Researcher: The target is a Pleckstrin Homology (PH) domain-containing protein from Actinomycetes.

Target sequence: MPSIELDRERSVLRVTFSAFERLMMLRRRPLEVPFAAVTTVSAEPGWTSQVLGIRKGLVVSGYLKLATFRHPDGTRRLVTMRRGRPLLRIRLSQQTYDELLLSTPEAPALATALDRARGVSS

Starting minibinder: EEEEEEPGGLRVEPDFYDDEEGEADPEEAAAAARRFARALQERARRNPEADPEELIDALIDEFEELLQ

Backbone model:
Amino acid sequence: MPSIELDRERSVLRVTFSAFERLMMLRRRPLEVPFAAVTTVSAEPGWTSQVLGIRKGLVVSGYLKLATFRHPDGTRRLVTMRRGRPLLRIRLSQQTYDELLLSTPEAPALATALDRARGVSS
Amino acid sequence: EEEEEEPGGLRVEPDFYDDEEGEADPEEAAAAARRFARALQERARRNPEADPEELIDALIDEFEELLQ
Repeated sequence: MPSIELDRERSVLRVTFSAFERLMMLRRRPLEVPFAAVTTVSAEPGWTSQVLGIRKGLVVSGYLKLATFRHPDGTRRLVTMRRGRPLLRIRLSQQTYDELLLSTPEAPALATALDRARGVSS
Repeated sequence: EEEEEEPGGLRVEPDFYDDEEGEADPEEAAAAARRFARALQERARRNPEADPEELIDALIDEFEELLQ
């Protein structure tokens, strides 16, 4: 699962992927997003069944998504989702991805912390 | 088209196209994903009572070690 950090000094959310995650996501560097770009954040109990569109990455049907998705309506999502883990949902403005879906056991705490951090920075 | 024929089969769907969005080699990613898929399906077949979530987590950890 990705490492998710709030860098309050730089006012950015930093997502650091593991080696396998980086390879499946075709990334070499952490994903950084300004707090000001966060429009909503929430935690969900787990797997979402929403239609995401065309996949670039790896899916194990019903159990794992390590991919980016492009919905026909143009919405782009970066998804690291594992069945049975809490899901952090982050909607973004004017970023490469419109939404991040990140499985983490810390999703509720991170959702609260990021919502507070984006409110202070905006 | 999405029908699976095997009872213990985990459907693994890799797709990597080159669109300049990523920084890593898509051919390397596709090869690693195919190896992951074969290994996962073999483990699921040999351990039909195992929790797929646990099989996936363990296999990812092994691949992490190999990629380090």

Modeller: All structures and binding outcomes here are computed, not measured.

Researcher: The binder's last residue, Gln68, has no lasting target contact. After Gln68→Phe, is predicted binding more or less avid?

Modeller: Less avid, it seems, so the start remains the running best. Phenylalanine finds no partner either. Binder Ile60 loses target Leu64, among other shifts, but the contacts offer no clear cause.

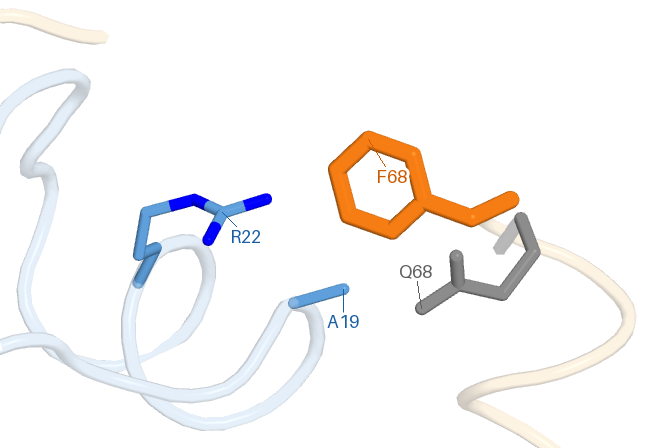
Gln68→Phe near target Ala19 and Arg22, with the old side chain gray, the new one orange and target residues blue. The close-ups each come from a single predicted structure, whose polar contacts are dashed; the text goes by what most predictions agree on, which may be fewer bonds.

Researcher: Binder Arg11 pairs backbones with target Ser61, Glu21 forms a salt bridge with target Arg76, and Glu64 hydrogen-bonds to target Ser18, Ala19 and Phe20. Should I expect Arg11→Pro, Glu21→Ile and Glu64→Asp to boost binding?

Modeller: No, expect a steep decline. The binder shifts and those bonds disappear. Proline lacks a backbone NH and may disrupt the pairing, though this trial isolates no substitution.

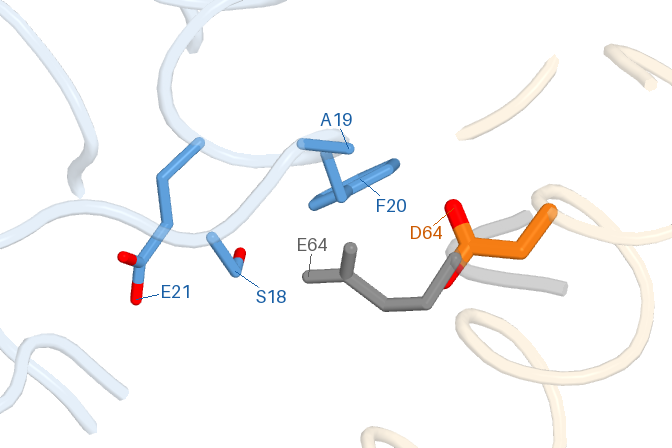
Glu64→Asp beside target Ser18, Ala19 and Phe20.

Researcher: Binder Arg11 bonds to target Ser61, while helical Ala33 and Phe63 touch target Met24 and Phe20, respectively. Do Arg11→Ile, Ala33→Tyr and Phe63→Leu weaken the interaction?

Modeller: Yes, the predicted interaction weakens greatly. No reliable bound arrangement emerges, so crowding by the tyrosine is only a guess.

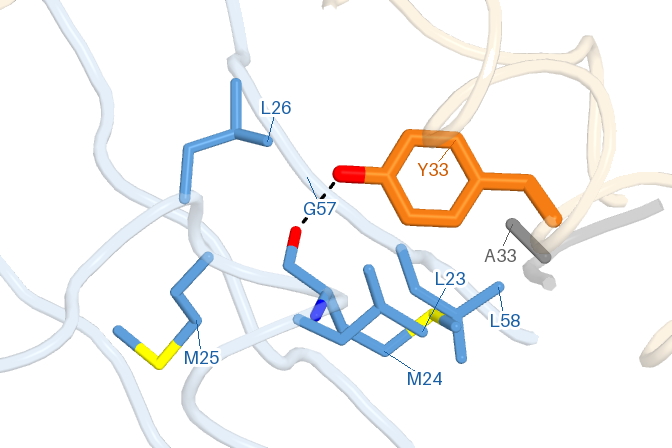
Ala33→Tyr near target Met24 and Leu58.

Researcher: In the binder's loop, Ala24 rests against target Leu26 and bonds to its backbone. Would you keep Ala24→Ser or drop it?

Modeller: Either way; predicted binding doesn't shift, and it isn't carried forward. Serine only grazes target Leu26, Arg27 and Arg28, suggesting alanine's contacts are dispensable.

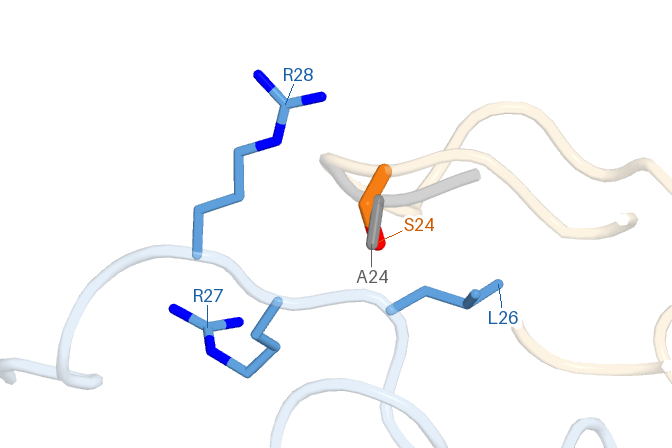
Ala24→Ser beside target Leu26, Arg27 and Arg28.

Researcher: Gly22, in the same loop, just brushes target Leu26 and Lys56. After Gly22→Asn, does the binder hold on more or less avidly?

Modeller: More avidly, the predictions say, and this becomes the running best. Asparagine lies against Leu26 and hydrogen-bonds to Lys56, probably anchoring the loop where glycine has no side chain to offer.

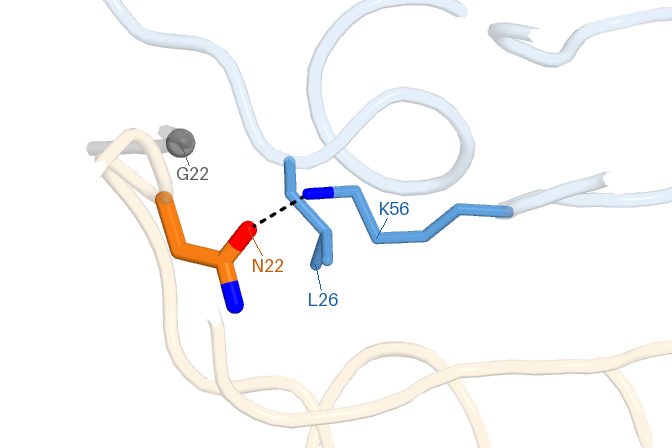
Gly22→Asn with target Leu26 and Lys56.

Researcher: Ile60, in the binder's second helix, contacts target Phe20 and Leu64. Should I expect a boost from Ile60→Val?

Modeller: No, expect no change; the running best stands. Valine loses Leu64 but still reaches Phe20, which apparently suffices.

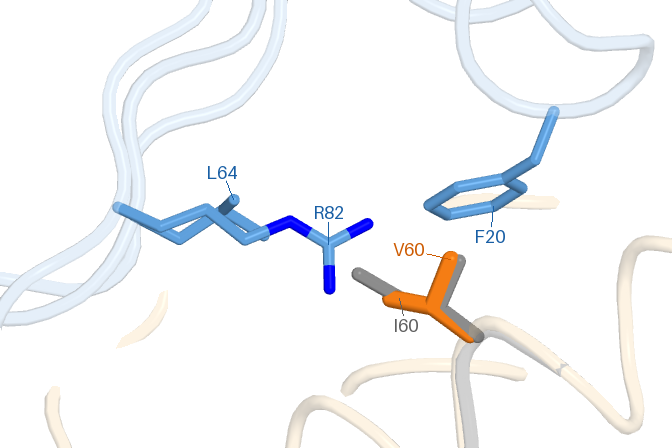
Ile60→Val near target Phe20, Leu64 and Arg82.

Researcher: Asp15, on the binder's strand, pairs backbones with target Gly57. Binder Ile60 touches target Phe20 and Leu64, and Glu64 bonds to target Ser18, Ala19 and Phe20. Do Asp15→Ser, Ile60→Val and Glu64→Asp weaken the interaction?

Modeller: No, the modelled interaction tightens, and all three join Asn22 in the running best. Serine keeps the pairing, nestles against target Arg55 and bonds to its backbone. Valine touches target Phe20 and Arg82. Aspartate retains the hydrogen bonds at the start of a target helix, where exposed backbone NH groups suit a carboxylate. Since valine alone is neutral, serine or aspartate may drive the gain, but neither is isolated.

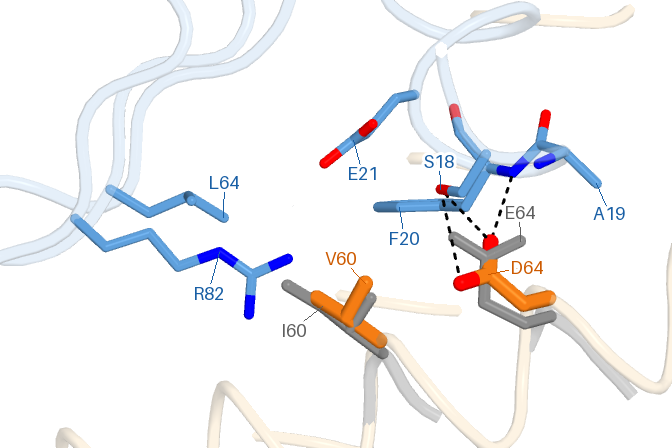
Glu64→Asp and Ile60→Val with target Ser18, Ala19, Phe20 and Arg82.

Researcher: Binder Asp25 skims target Leu26 from the loop. In the helices, Ala29 touches target Leu23, while Glu53 touches target Tyr63 and salt-bridges to target Arg83. Would you keep or drop Asp25→Val, Ala29→Trp and Glu53→Val together?

Modeller: Drop them; predicted binding suffers badly. Val25 has no stable contact, and Val53 keeps its neighbours but loses the bridge. Tryptophan reaches target Met24, Leu26 and Gly57, while binder Phe16 loses Met24 and Gly57, suggesting the rings compete for space.

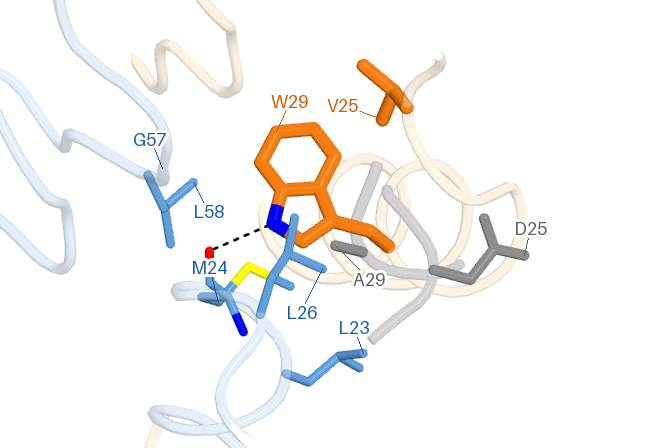
Ala29→Trp and Asp25→Val near target Leu23, Met24, Leu26 and Gly57.

Researcher: On the binder's strand, Glu13 salt-bridges to target Arg55. Phe16 covers target Met24, Leu26 and Gly57, and Phe63 meets target Phe20. After Glu13→Asp, Phe16→Leu and Phe63→Tyr, is binding more or less avid?

Modeller: Far less avid, by prediction. Aspartate keeps the backbone bonds without the bridge, leucine hardly reaches the target, and tyrosine still meets Phe20. Losing both the charge pair and the aromatic cover is a plausible cause.

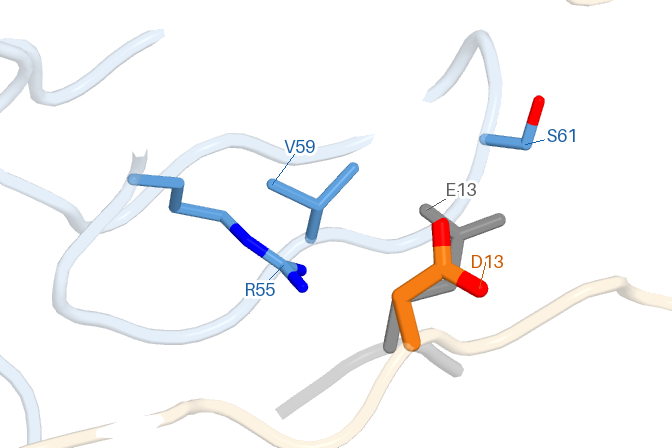
Glu13→Asp beside target Arg55, Val59 and Ser61.

Researcher: In the binder's loop, Tyr17 touches target Ile54 and Lys56, Glu23 bonds to the target backbone and salt-bridges to target Arg29, and Asp25 skims target Leu26. Should Tyr17→Glu, Glu23→Val and Asp25→Thr boost binding?

Modeller: No, expect a large decline. Glu17 finds no steady partner, Val23 touches only target Arg27, and Thr25 stays peripheral. Binder Glu21 and Asn22 also lose polar contacts, so the whole loop probably loosens.

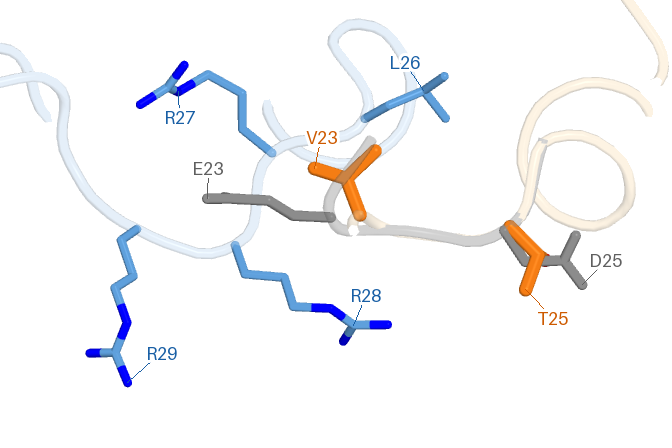
Glu23→Val and Asp25→Thr near target Leu26 through Arg29.

Researcher: In the binder's helices, Glu28 touches target Leu23, Glu42 has no regular target partner, and Ile56 meets target Val60, Tyr63 and Leu64. Do Glu28→Arg, Glu42→Arg and Ile56→Thr weaken the interaction?

Modeller: No, the computed interaction is essentially unaffected, and the running best stays. Arg28 still touches Leu23, Arg42 remains unengaged, and threonine gives up only Tyr63. Neither reversed charge breaks a salt bridge to the target, which may explain the tolerance.

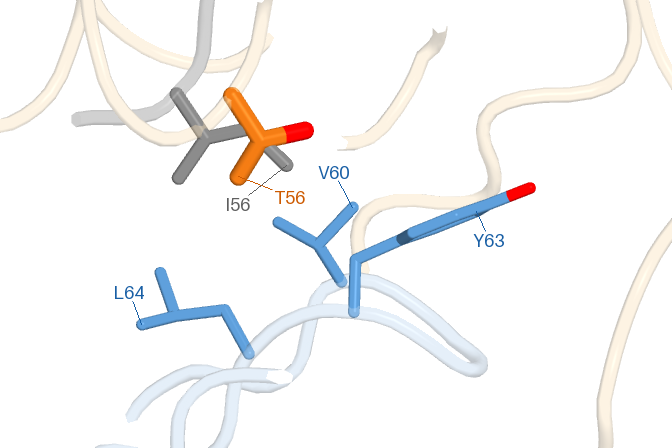
Ile56→Thr with target Val60, Tyr63 and Leu64.

Researcher: Binder Tyr17 lies against target Ile54 and Lys56. Would you keep Tyr17→Phe or drop it?

Modeller: Either way; modelled binding holds steady, and tyrosine stays. Phenylalanine preserves both contacts, so the hydroxyl appears unnecessary.

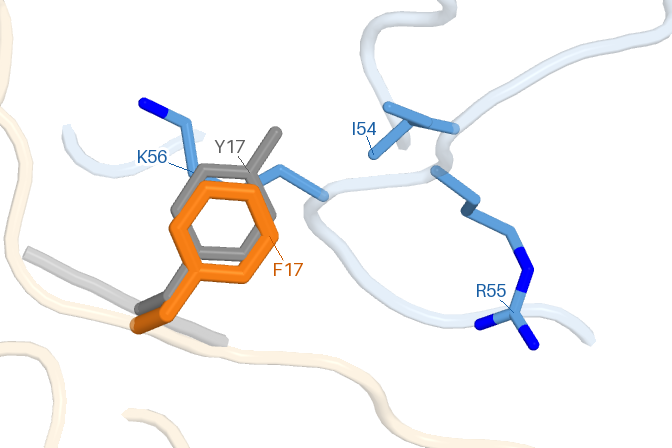
Tyr17→Phe beside target Ile54, Arg55 and Lys56.

Researcher: Binder Leu10 touches target Tyr63 from a loop, helical Phe36 meets target Phe20 and Leu58, and Phe63 also meets Phe20. After Leu10→Met, Phe36→Ile and Phe63→Tyr, is binding more or less avid?

Modeller: Much less avid, the predictions suggest, with no trustworthy complex to inspect. Disturbed packing around target Phe20 is possible, but no contacts confirm it.

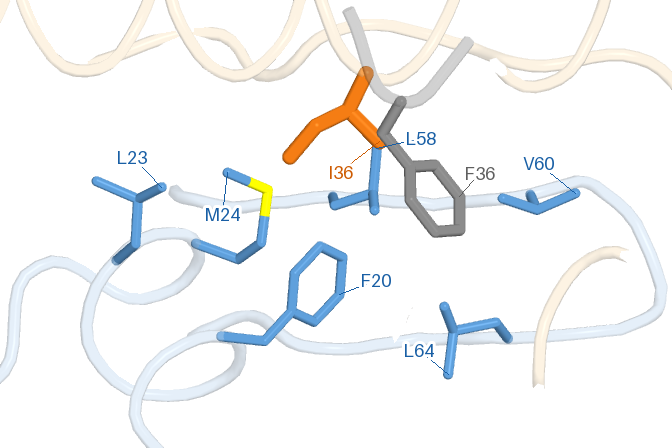
Phe36→Ile near target Phe20, Met24 and Leu58.

Researcher: Binder Arg11 bonds to target Ser61, Ser15 to target Arg55 and Gly57, and Asp64 to target Ser18, Ala19 and Phe20. Should I expect Arg11→Tyr, Ser15→Gln and Asp64→Ile to boost binding?

Modeller: No, expect a sharp fall. Tyrosine and glutamine preserve their positions' contacts, but isoleucine merely touches Ser18. Its side chain cannot hydrogen-bond to the target helix, a likely contributor.

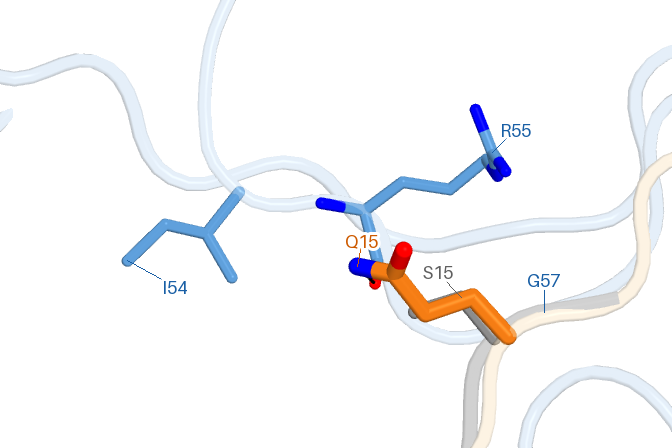
Ser15→Gln with target Ile54, Arg55 and Gly57.

Researcher: Binder Glu13 and Ser15 both engage target Arg55, and Ala33 touches target Met24. Do Glu13→Thr, Ser15→Gln and Ala33→Trp weaken the interaction?

Modeller: Yes, severely, in the predictions. Strand pairing survives, but threonine loses the salt bridge and glutamine lets go of Arg55. Tryptophan adds target Leu58, which apparently cannot compensate; its bulk might itself be costly.

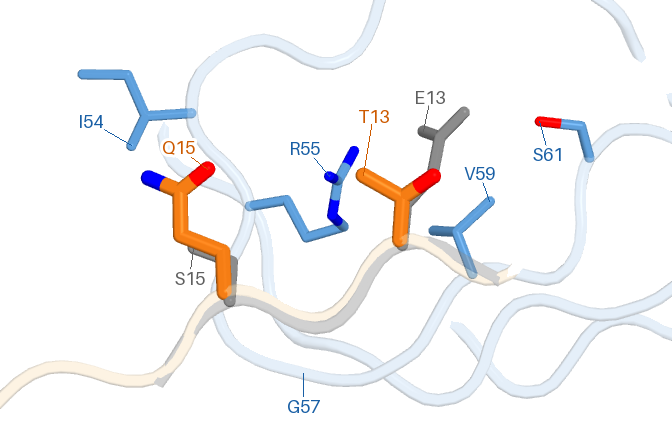
Glu13→Thr and Ser15→Gln near target Arg55, Gly57 and Val59.

Researcher: Binder Leu10 leans on target Tyr63. Would you keep or drop Leu10→Ile?

Modeller: Either would do; expected binding is about the same, and leucine stays. Isoleucine leaves Tyr63 and only brushes target Val60, so that contact seems optional.

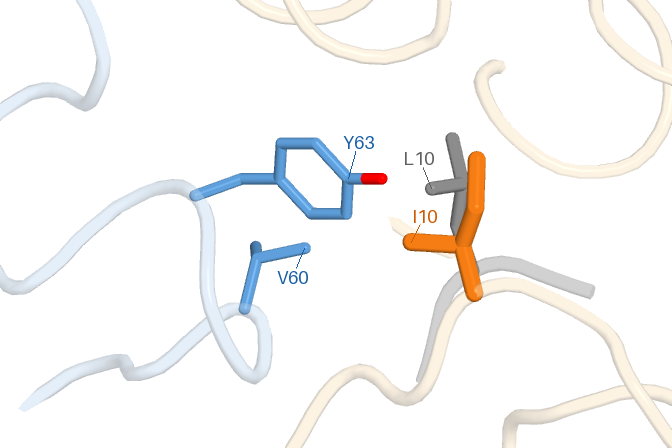
Leu10→Ile beside target Val60 and Tyr63.

Researcher: Binder Ala24 sits against target Leu26. After Ala24→Ile, is binding more or less avid?

Modeller: Apparently neither; predicted binding looks unchanged, and alanine stays. Isoleucine adds target Leu23, Arg27 and Arg28, but together with the serine result, this suggests packing here matters little.

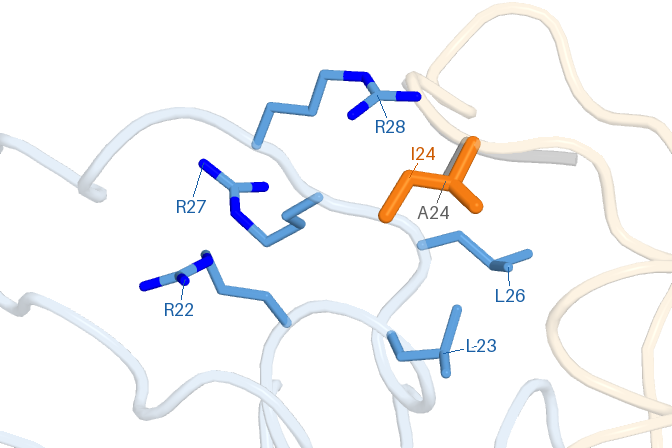
Ala24→Ile with target Leu23, Leu26, Arg27 and Arg28.

Researcher: Binder Arg11 pairs with target Ser61, Ile56 touches target Val60, Tyr63 and Leu64, and Asp64 caps the target helix near Ser18. Should Arg11→Lys, Ile56→Leu and Asp64→Ile boost binding?

Modeller: No, expect a large drop. Lysine keeps the pairing, leucine loses Leu64, and isoleucine only touches Ser18. The missing cap is again a suspect, though other substitutions accompany it both times.

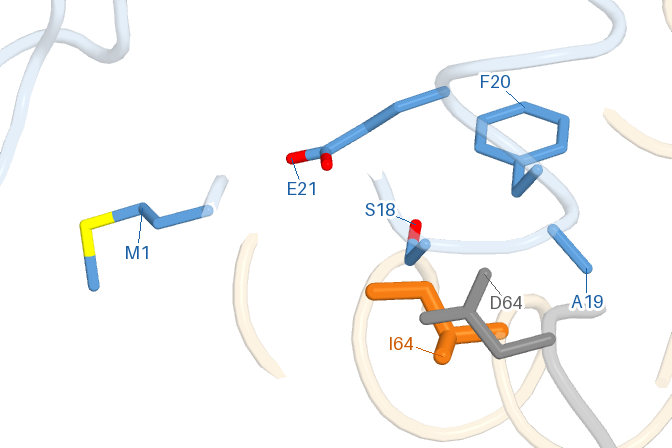
Asp64→Ile near target Ser18, Ala19 and Phe20.

Researcher: Which design is best overall?

Modeller: The one carrying Asp15→Ser, Gly22→Asn, Ile60→Val and Glu64→Asp, predicted to bind far better than the start.

Final sequence: EEEEEEPGGLRVEPSFYDDEENEADPEEAAAAARRFARALQERARRNPEADPEELIDALVDEFDELLQ

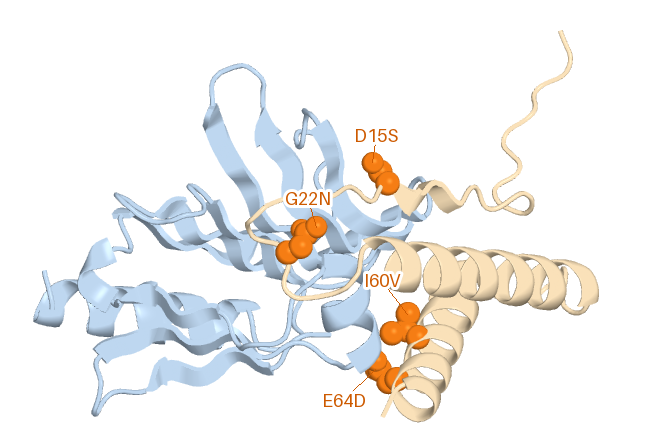
The final complex, with the target pale blue, the binder pale orange and side chains that differ from the start as orange spheres.

Researcher: What does this target want from a binder?

Modeller: The predictions favor backbone pairing along target Gly57, Val59 and Ser61, with binder Glu13 and a small polar Ser15 engaging target Arg55. In the binder's loop, they favor aromatic rings at 16 and 17, acids facing target Lys56, Arg76 and Arg29, and asparagine at 22, the only gain traced to one substitution. From the helices, binder Phe36, Phe63 and valine or isoleucine at 60 surround target Phe20, while a carboxylate at 64 caps the target helix.

They argue against proline at binder position 11, shorter side chains at 13, bulky rings at 29 or 33, and isoleucine at 64, although each warning rests on combined substitutions. Extra contact alone, as at binder position 24, need not improve predicted binding.